The starting design is a 91-residue minibinder that lays two helices against TabA, a biofilm protein from Pseudovibrio. All structures and binding outcomes described here come from prediction rather than measurement.

Target sequence: MLSANLENLDIVPYIQPKLMDIIVRAKAFLAEGPDLGRYTLEGDDLFIQVVEGETEAAEKRPSEFHNFYMDIQVLLAGHEVIGWGHKPHNAVTNDMLAEKDLAFTDGIAEEKFIELMPFDFAIFYPGELHRPLCVAPTGPTKCRKAVVKVHRKLLEA

Starting sequence: HSKKLSKAEKKKRNAELIALNISRAPSTIRAIAQLQAWIREIQKKIANPKLSEKEKAKKRKRIKRLIEMIEISLEQLGKILKTIAELIKEQ

Predicted starting complex, target first:
């Protein structure tokens, strides 16, 4: 997990150049005010999902991971906490990896929490557990988010 | 479990929460300013006389989406300020 802010990228100068390019391109796209939906940047290997959700108590939020795609989760408006962990996943409760590159788990071992303010982002690597849309200290709220999906092959070449 | 804090521990936690919320307000204000800057850039593009009315209408919808984000952020700012006021009253 790595976290930074779209408006202060100079503090993370050691991000792999391809990943930094992806972050900058995603920022430029989001500045155009896209509607909710899915938007392709490089075929199936790089796309953006613009979504809106309501935060809930962490106990009500599902925990998830992906095998092939990295998540760049960008908060555009609202206030969000994301649960996460770097321990191996526990029991998989809903396995959609073959079709959607998505699996849900029964909790996150040694769970950690990161608070996002607008234009903060958090990167979750393939296999890394995360629990988005947890309620932040200011209470339940609507959040507008972008999830940039990056196939690992783009960074491993 | 959370109800076992001493008076001194509650006072320390309260001061820390006030400081955190004070820092959240400028972050939210900066986000609103950035959204306004994005809107201004789209308005400049709409001023191009070569754009069709259909293209202008599409860009006006994009401005509407950015305004919705400002509305969410203004509501959040209100919650942050209310939380600061409540914590100060509890000192």
């Amino acid at each position: 997990m790595l976290s930074a802010n779209l408006e202060n990228l100079d503090i993370v100068p050691y991000i792999q150049p391809k990943l930094m390019d992806i972050i900058v391109r995603a920022k430029a796209f989001l500045a155009e005010g896209p509607d909710l939906g899915r938007y392709t940047l490089e075929g199936d290997d790089l796309f953006i999902q613009v979504v809106e959700g309501e935060t809930e108590a962490a106990e009500k939020r599902p925990s998830e991971f992906h095998n092939f795609y990295m998540d760049i989760q960008v908060l555009l408006a609202g206030h969000e906490v994301i649960g996460w962990g770097h321990k191996p996943h526990n029991a998989v409760t809903n396995d959609m990896l073959a079709e959607k590159d998505l699996a849900f788990t029964d909790g996150i071992a040694e769970e950690k929490f990161i608070e996002l303010m607008p234009f903060d982002f958090a990167i979750f690597y393939p296999g890394e557990l995360h629990r988005p849309l947890c309620v932040a200290p200011t209470g339940p709220t609507k959040c507008r988010k972008a999830v940039v999906k990056v196939h690992r092959k783009l960074l491993e070449a | 479990h959370s109800k076992k804090l001493s008076k001194a521990e509650k006072k320390k936690r309260n001061a820390e929460l006030i400081a955190l919320n004070i820092s959240r307000a400028p972050s939210t204000i900066r986000a609103i300013a950035q959204l306004q800057a994005w809107i201004r850039e789209i308005q400049k593009k709409i001023a191009n006389p070569k754009l069709s009315e259909k293209e202008k209408a599409k860009k006006r919808k994009r401005i509407k989406r950015l305004i919705e984000m400002i509305e969410i952020s203004l509501e959040q700012l209100g919650k942050i300020l209310k939380t600061i006021a409540e914590l100060i009253k509890e000192q």

On the binder's first helix, A31, Q34, L35 and W38 gather around target F119, while R24 and K45 form salt bridges with target E115 and E32. On the second, R62, R65 and L66 meet the target stretch from E32 to D35, M69 and I72 cover target A77, and Q76 hydrogen-bonds to target H79, T138 and T141. All mutations are in the binder, and each design is made from, and compared with, the parent sequence, meaning the best so far.

## Design 1

With I to K at position 42, R to Y at position 65 and L to Y at position 66, predicted binding is greatly impaired. K42 adds a salt bridge to target E32, and Y66 hydrogen-bonds to the backbone of target A31 and G33. Y65 replaces the salt bridge to target D35 with a hydrogen bond. The new bonds may not offset the lost charge pair or the bulk of two rings beside this loop.

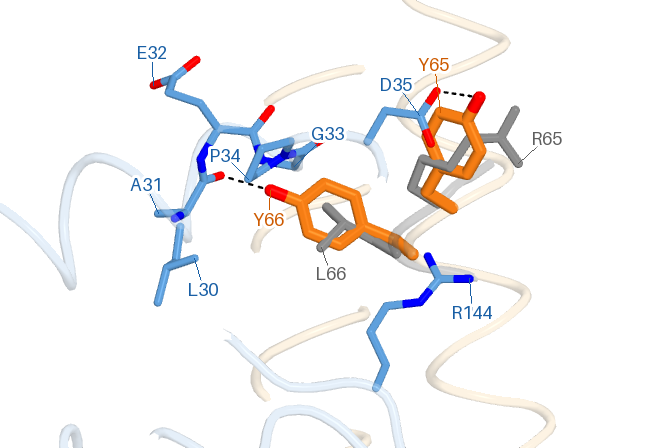
L to Y at position 66 and R to Y at position 65 near target A31 to D35, with old side chains gray, new ones orange and target residues blue. Throughout, dashed lines are the polar contacts of just the one model drawn; a bond that most other predictions lack is treated as absent in the text.

## Design 2

For A to E at position 31 with L to R at position 66, the computed outcome is strongly negative for binding. The binder cannot be placed reliably, so the new contacts are unknown. Both mutations put charges at close contacts, A31 against target P118 and F119 and L66 against target G33, and either could be disruptive.

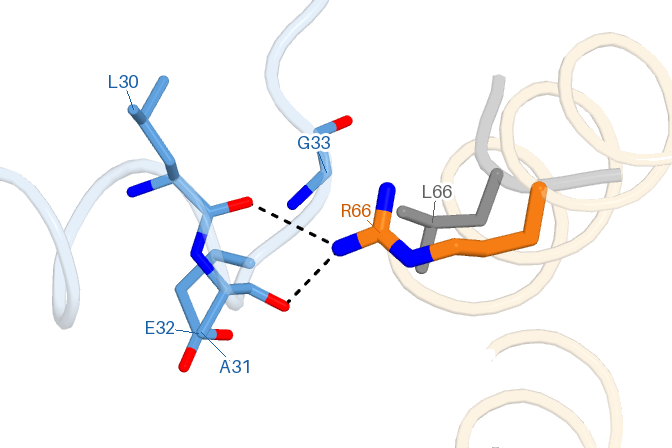
L to R at position 66, with target L30 to G33.

## Design 3

Together, K to Y at position 45, L to F at position 66 and M to Q at position 69 leave the predicted hold on the target much looser. Y45 gives up the salt bridge to target E32, which binder I42 also stops touching. F66 stays against target G33, while the more polar Q69 loses target L76. The cost cannot be assigned to one mutation.

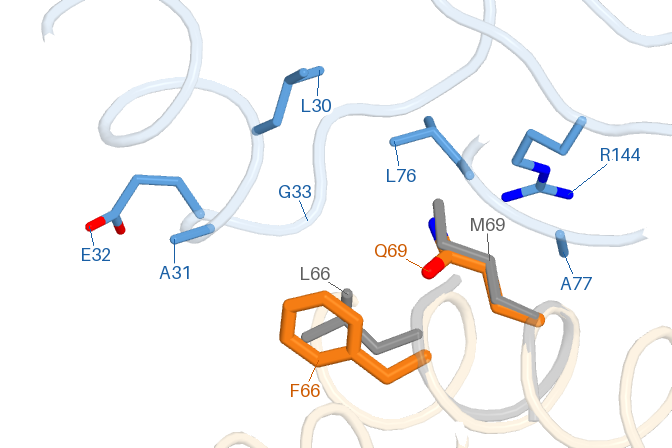
M to Q at position 69 and L to F at position 66, with target L30 to G33, L76, A77 and R144.

## Design 4

The variant with R to L at position 65 and L to Y at position 66 is far weaker in predicted binding. L65 touches target D35 but cannot pair with its charge. Y66 hydrogen-bonds to the backbone of target A31, yet binder I42 and K45 both lose target E32. Every design enlarging residue 66 has fared badly, suggesting limited room, although none changes it alone.

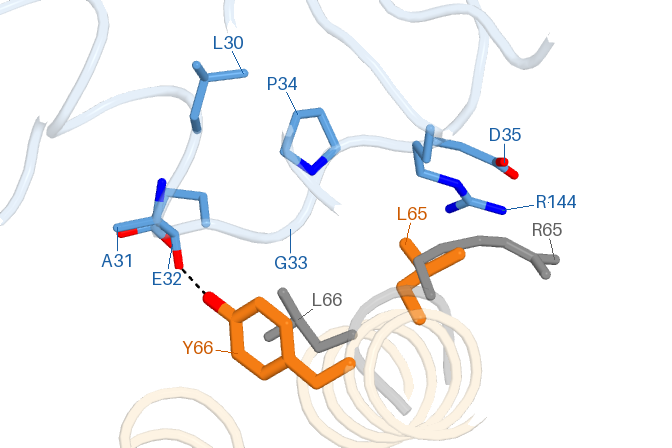
L to Y at position 66 and R to L at position 65, with target L30 to D35.

## Design 5

Computed against the parent sequence, N to Y at position 21, Q to Y at position 34 and K to Y at position 45 are strongly unfavorable. Y21 extends a marginal contact with target T138 to the neighboring P137, and Y34 retains target E7 and F119. Y45 again forfeits the salt bridge to target E32, a plausible but unproven cause.

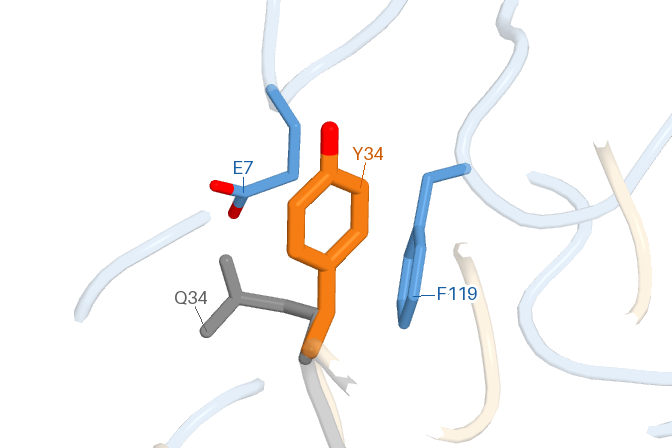
Q to Y at position 34, with target E7 and F119.

## Design 6

R to M at position 24 and M to I at position 69 leave the modelled hold about as it was. M24 keeps target H79 and M117 but loses the salt bridge to target E115. I69 loses target A77, and the bridge from binder E68 to target R144 also disappears. New contacts from binder L20 to target P137 and T138 may compensate. The starting design remains the parent sequence.

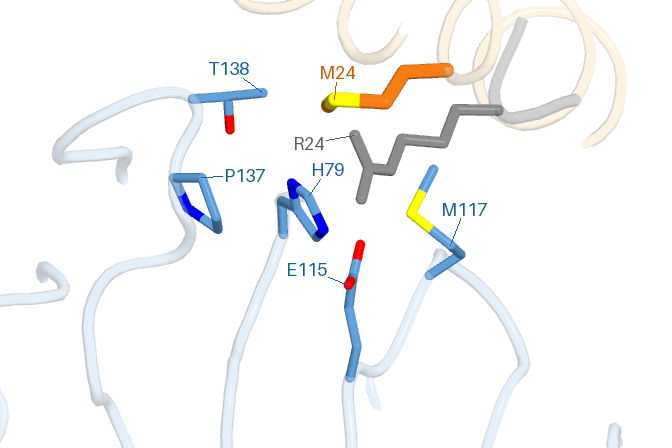
R to M at position 24, with target H79, E115, M117, P137 and T138.

## Design 7

With I to Y at position 72 and K to S at position 79, predicted binding is severely impaired. No dependable bound arrangement emerges. I72 sits against target A77 and K142, where a tyrosine may not fit, and serine is probably too short to retain the hydrogen bond from K79 to the backbone of target P140.

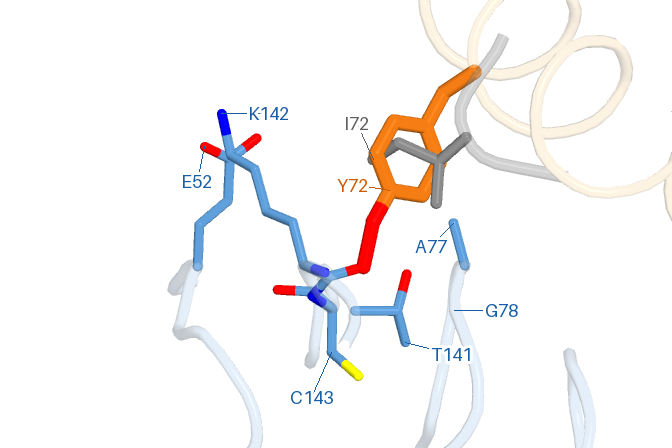
I to Y at position 72, with target A77, G78 and T141 to C143.

## Design 8

For S to R at position 27 with Q to S at position 76, the computed outcome is positive for binding. R27 keeps the contact with target M117 and adds a salt bridge to target D120. S76 gives up the glutamine's hydrogen bonds and rests against target G78, whose backbone now hydrogen-bonds to binder S73. The added charge pair, a closer approach allowed by serine, or both may explain the gain. This design becomes the parent sequence.

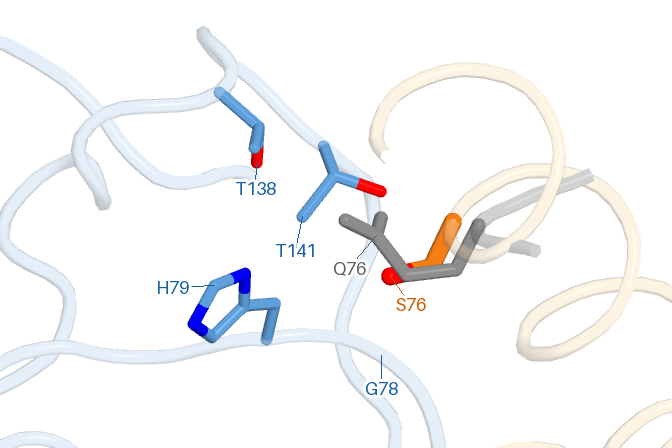
Q to S at position 76, with target G78, H79, T138 and T141.

## Design 9

A to K at position 37, R to N at position 65 and T to Y at position 83 make the predicted hold tighter. Residue 37 has no lasting contact before or after. N65 trades the salt bridge for hydrogen bonds to target D35 and the backbone of target G33, so a compact polar side chain seems to suit this loop. Y83 lies against target P137 and T138, whereas threonine only grazes T138, and rings often stack well on proline. The contributions cannot be separated, and all three mutations enter the parent sequence.

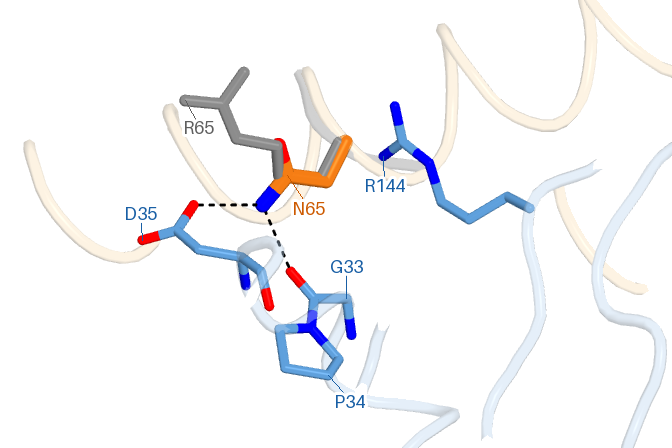
R to N at position 65, with target G33, P34, D35 and R144.

## Design 10

The variant with K to R at position 10 and L to I at position 35 is essentially unchanged in predicted binding. Neither residue at position 10 engages the target, and isoleucine preserves the leucine's hydrophobic contact with target F119.

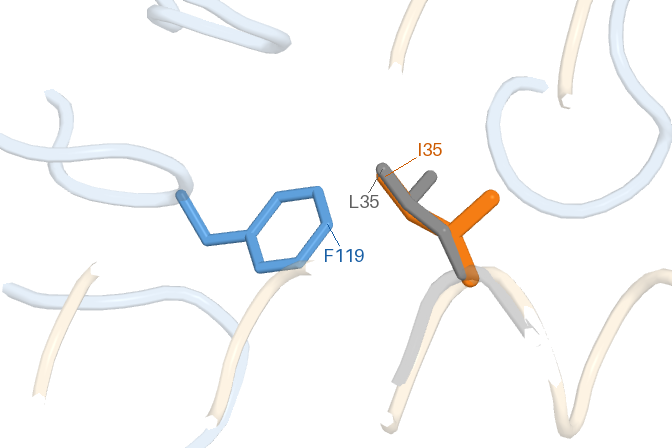
L to I at position 35, with target F119.

## Design 11

For L to I at position 35 with N to D at position 48, the computed outcome is about flat. I35 again meets target F119. Residue 48 lies in a binder loop and makes no persistent target contact, with or without the negative charge.

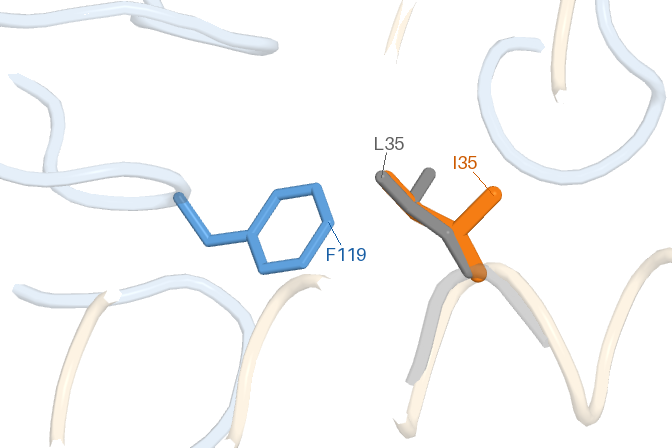
L to I at position 35, beside target F119.

## Design 12

L to I at position 35, I to K at position 42 and K to N at position 79 leave the modelled hold much as before. I35 keeps target F119. K42 forms a salt bridge to target E32 as binder K45 loses its own, apparently an even exchange. N79 retains the hydrogen bond to the backbone of target P140 and also touches target T138, so a charge seems unnecessary here.

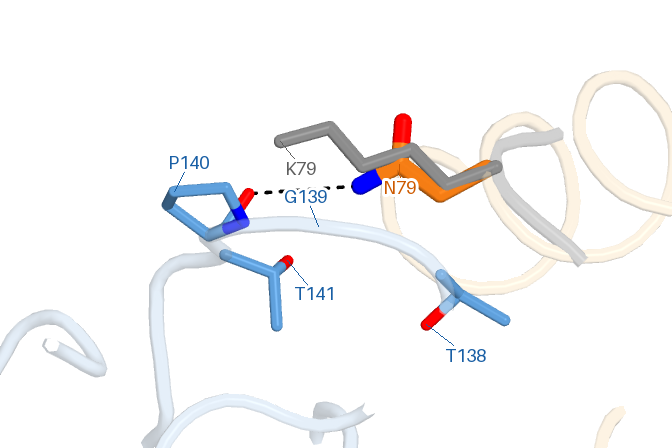
K to N at position 79, with target T138 to T141.

## Design 13

With E to K at position 16 and I to K at position 42, predicted binding is about the same. The charge reversal at position 16 involves no stable target contact. K42 once more replaces K45 as a partner of target E32, relocating a salt bridge rather than adding one.

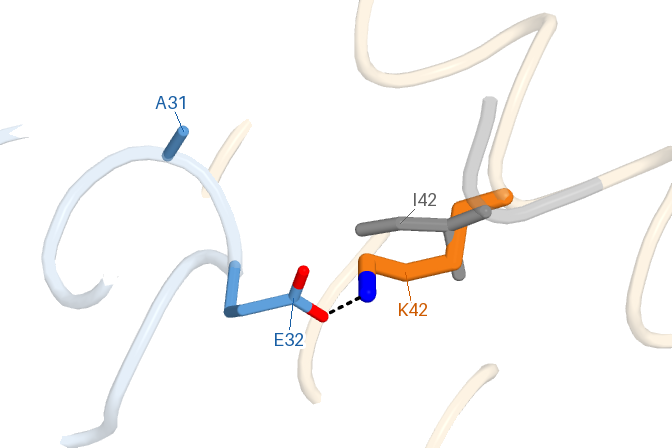
I to K at position 42, with target A31 and E32.

## Design 14

Computed against the parent sequence, L to I at position 35, I to L at position 42 and Y to F at position 83 are roughly neutral. I35 and L42 maintain the contacts with target F119 and E32, respectively. F83 still covers target P137 and T138, suggesting that the tyrosine hydroxyl is dispensable.

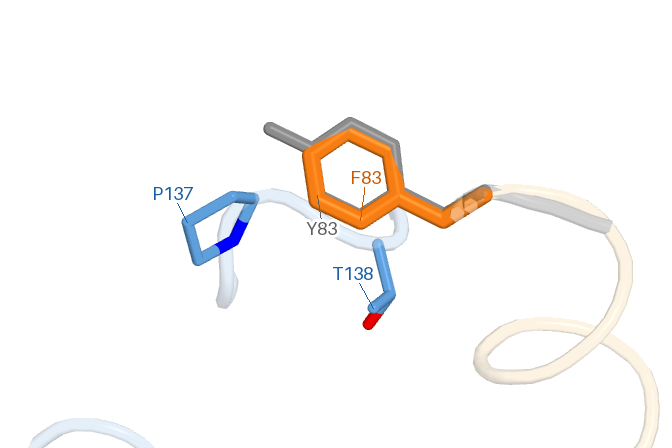
Y to F at position 83, with target P137 and T138.

## Design 15

A to F at position 31 and Y to F at position 83 leave the predicted hold looser. F83 keeps the tyrosine's contacts, as in design 14, making position 31 the likelier cause. F31 reaches target L76 in addition to P118 and F119, but binder Q34 loses target E7 and F119, and binder L35 also loses F119. The ring probably pushes its neighbors off the target.

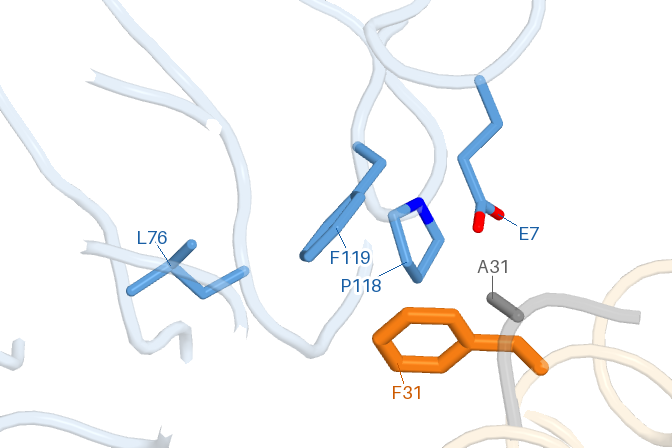
A to F at position 31, with target E7, L76, P118 and F119.

## Final design and target preferences

Design 9 is the best overall and is predicted to bind far better than the starting design, with a confidently modelled interface. It carries R27 and S76 from design 8, together with K37, N65 and Y83.

Final sequence: HSKKLSKAEKKKRNAELIALNISRAPRTIRAIAQLQKWIREIQKKIANPKLSEKEKAKKRKRIKNLIEMIEISLESLGKILKYIAELIKEQ

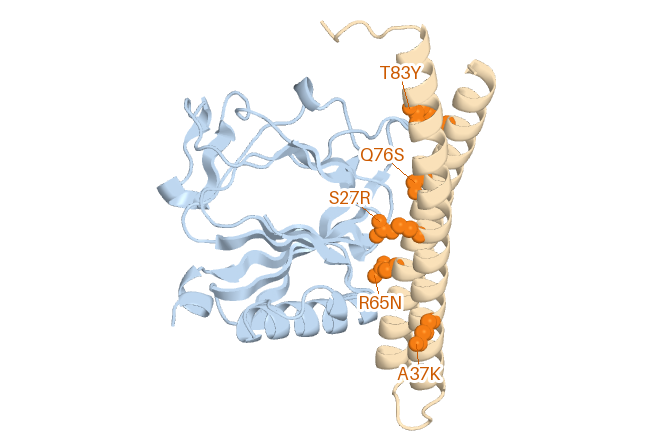
The final complex, with the target pale blue, the binder pale orange and side chains that differ from the start as orange spheres.

On the binder's first helix, the predictions favor a small residue at position 31, with Q34, W38 and leucine or isoleucine at position 35 surrounding target F119. They also favor positive charges facing acidic target residues: R27 for D120, and lysine at position 45 or 42 for E32. R24 pairs with target E115 but appears replaceable.

On the second helix, they favor asparagine at position 65 for target G33 and D35, with K61 supplying a salt bridge to D35. L66 fits against target G33, and hydrophobic residues at positions 69 and 72 suit target L76 and A77. Serines at positions 73 and 76 suit target G78, lysine or asparagine at position 79 bonds to the backbone of target P140, and an aromatic ring at position 83 covers target P137 and T138.

The predictions argue against bulk or charge at binder positions 31 and 66, tyrosine at position 72, and removing K45 without a replacement lysine. Because every design combines mutations, these preferences remain inferences.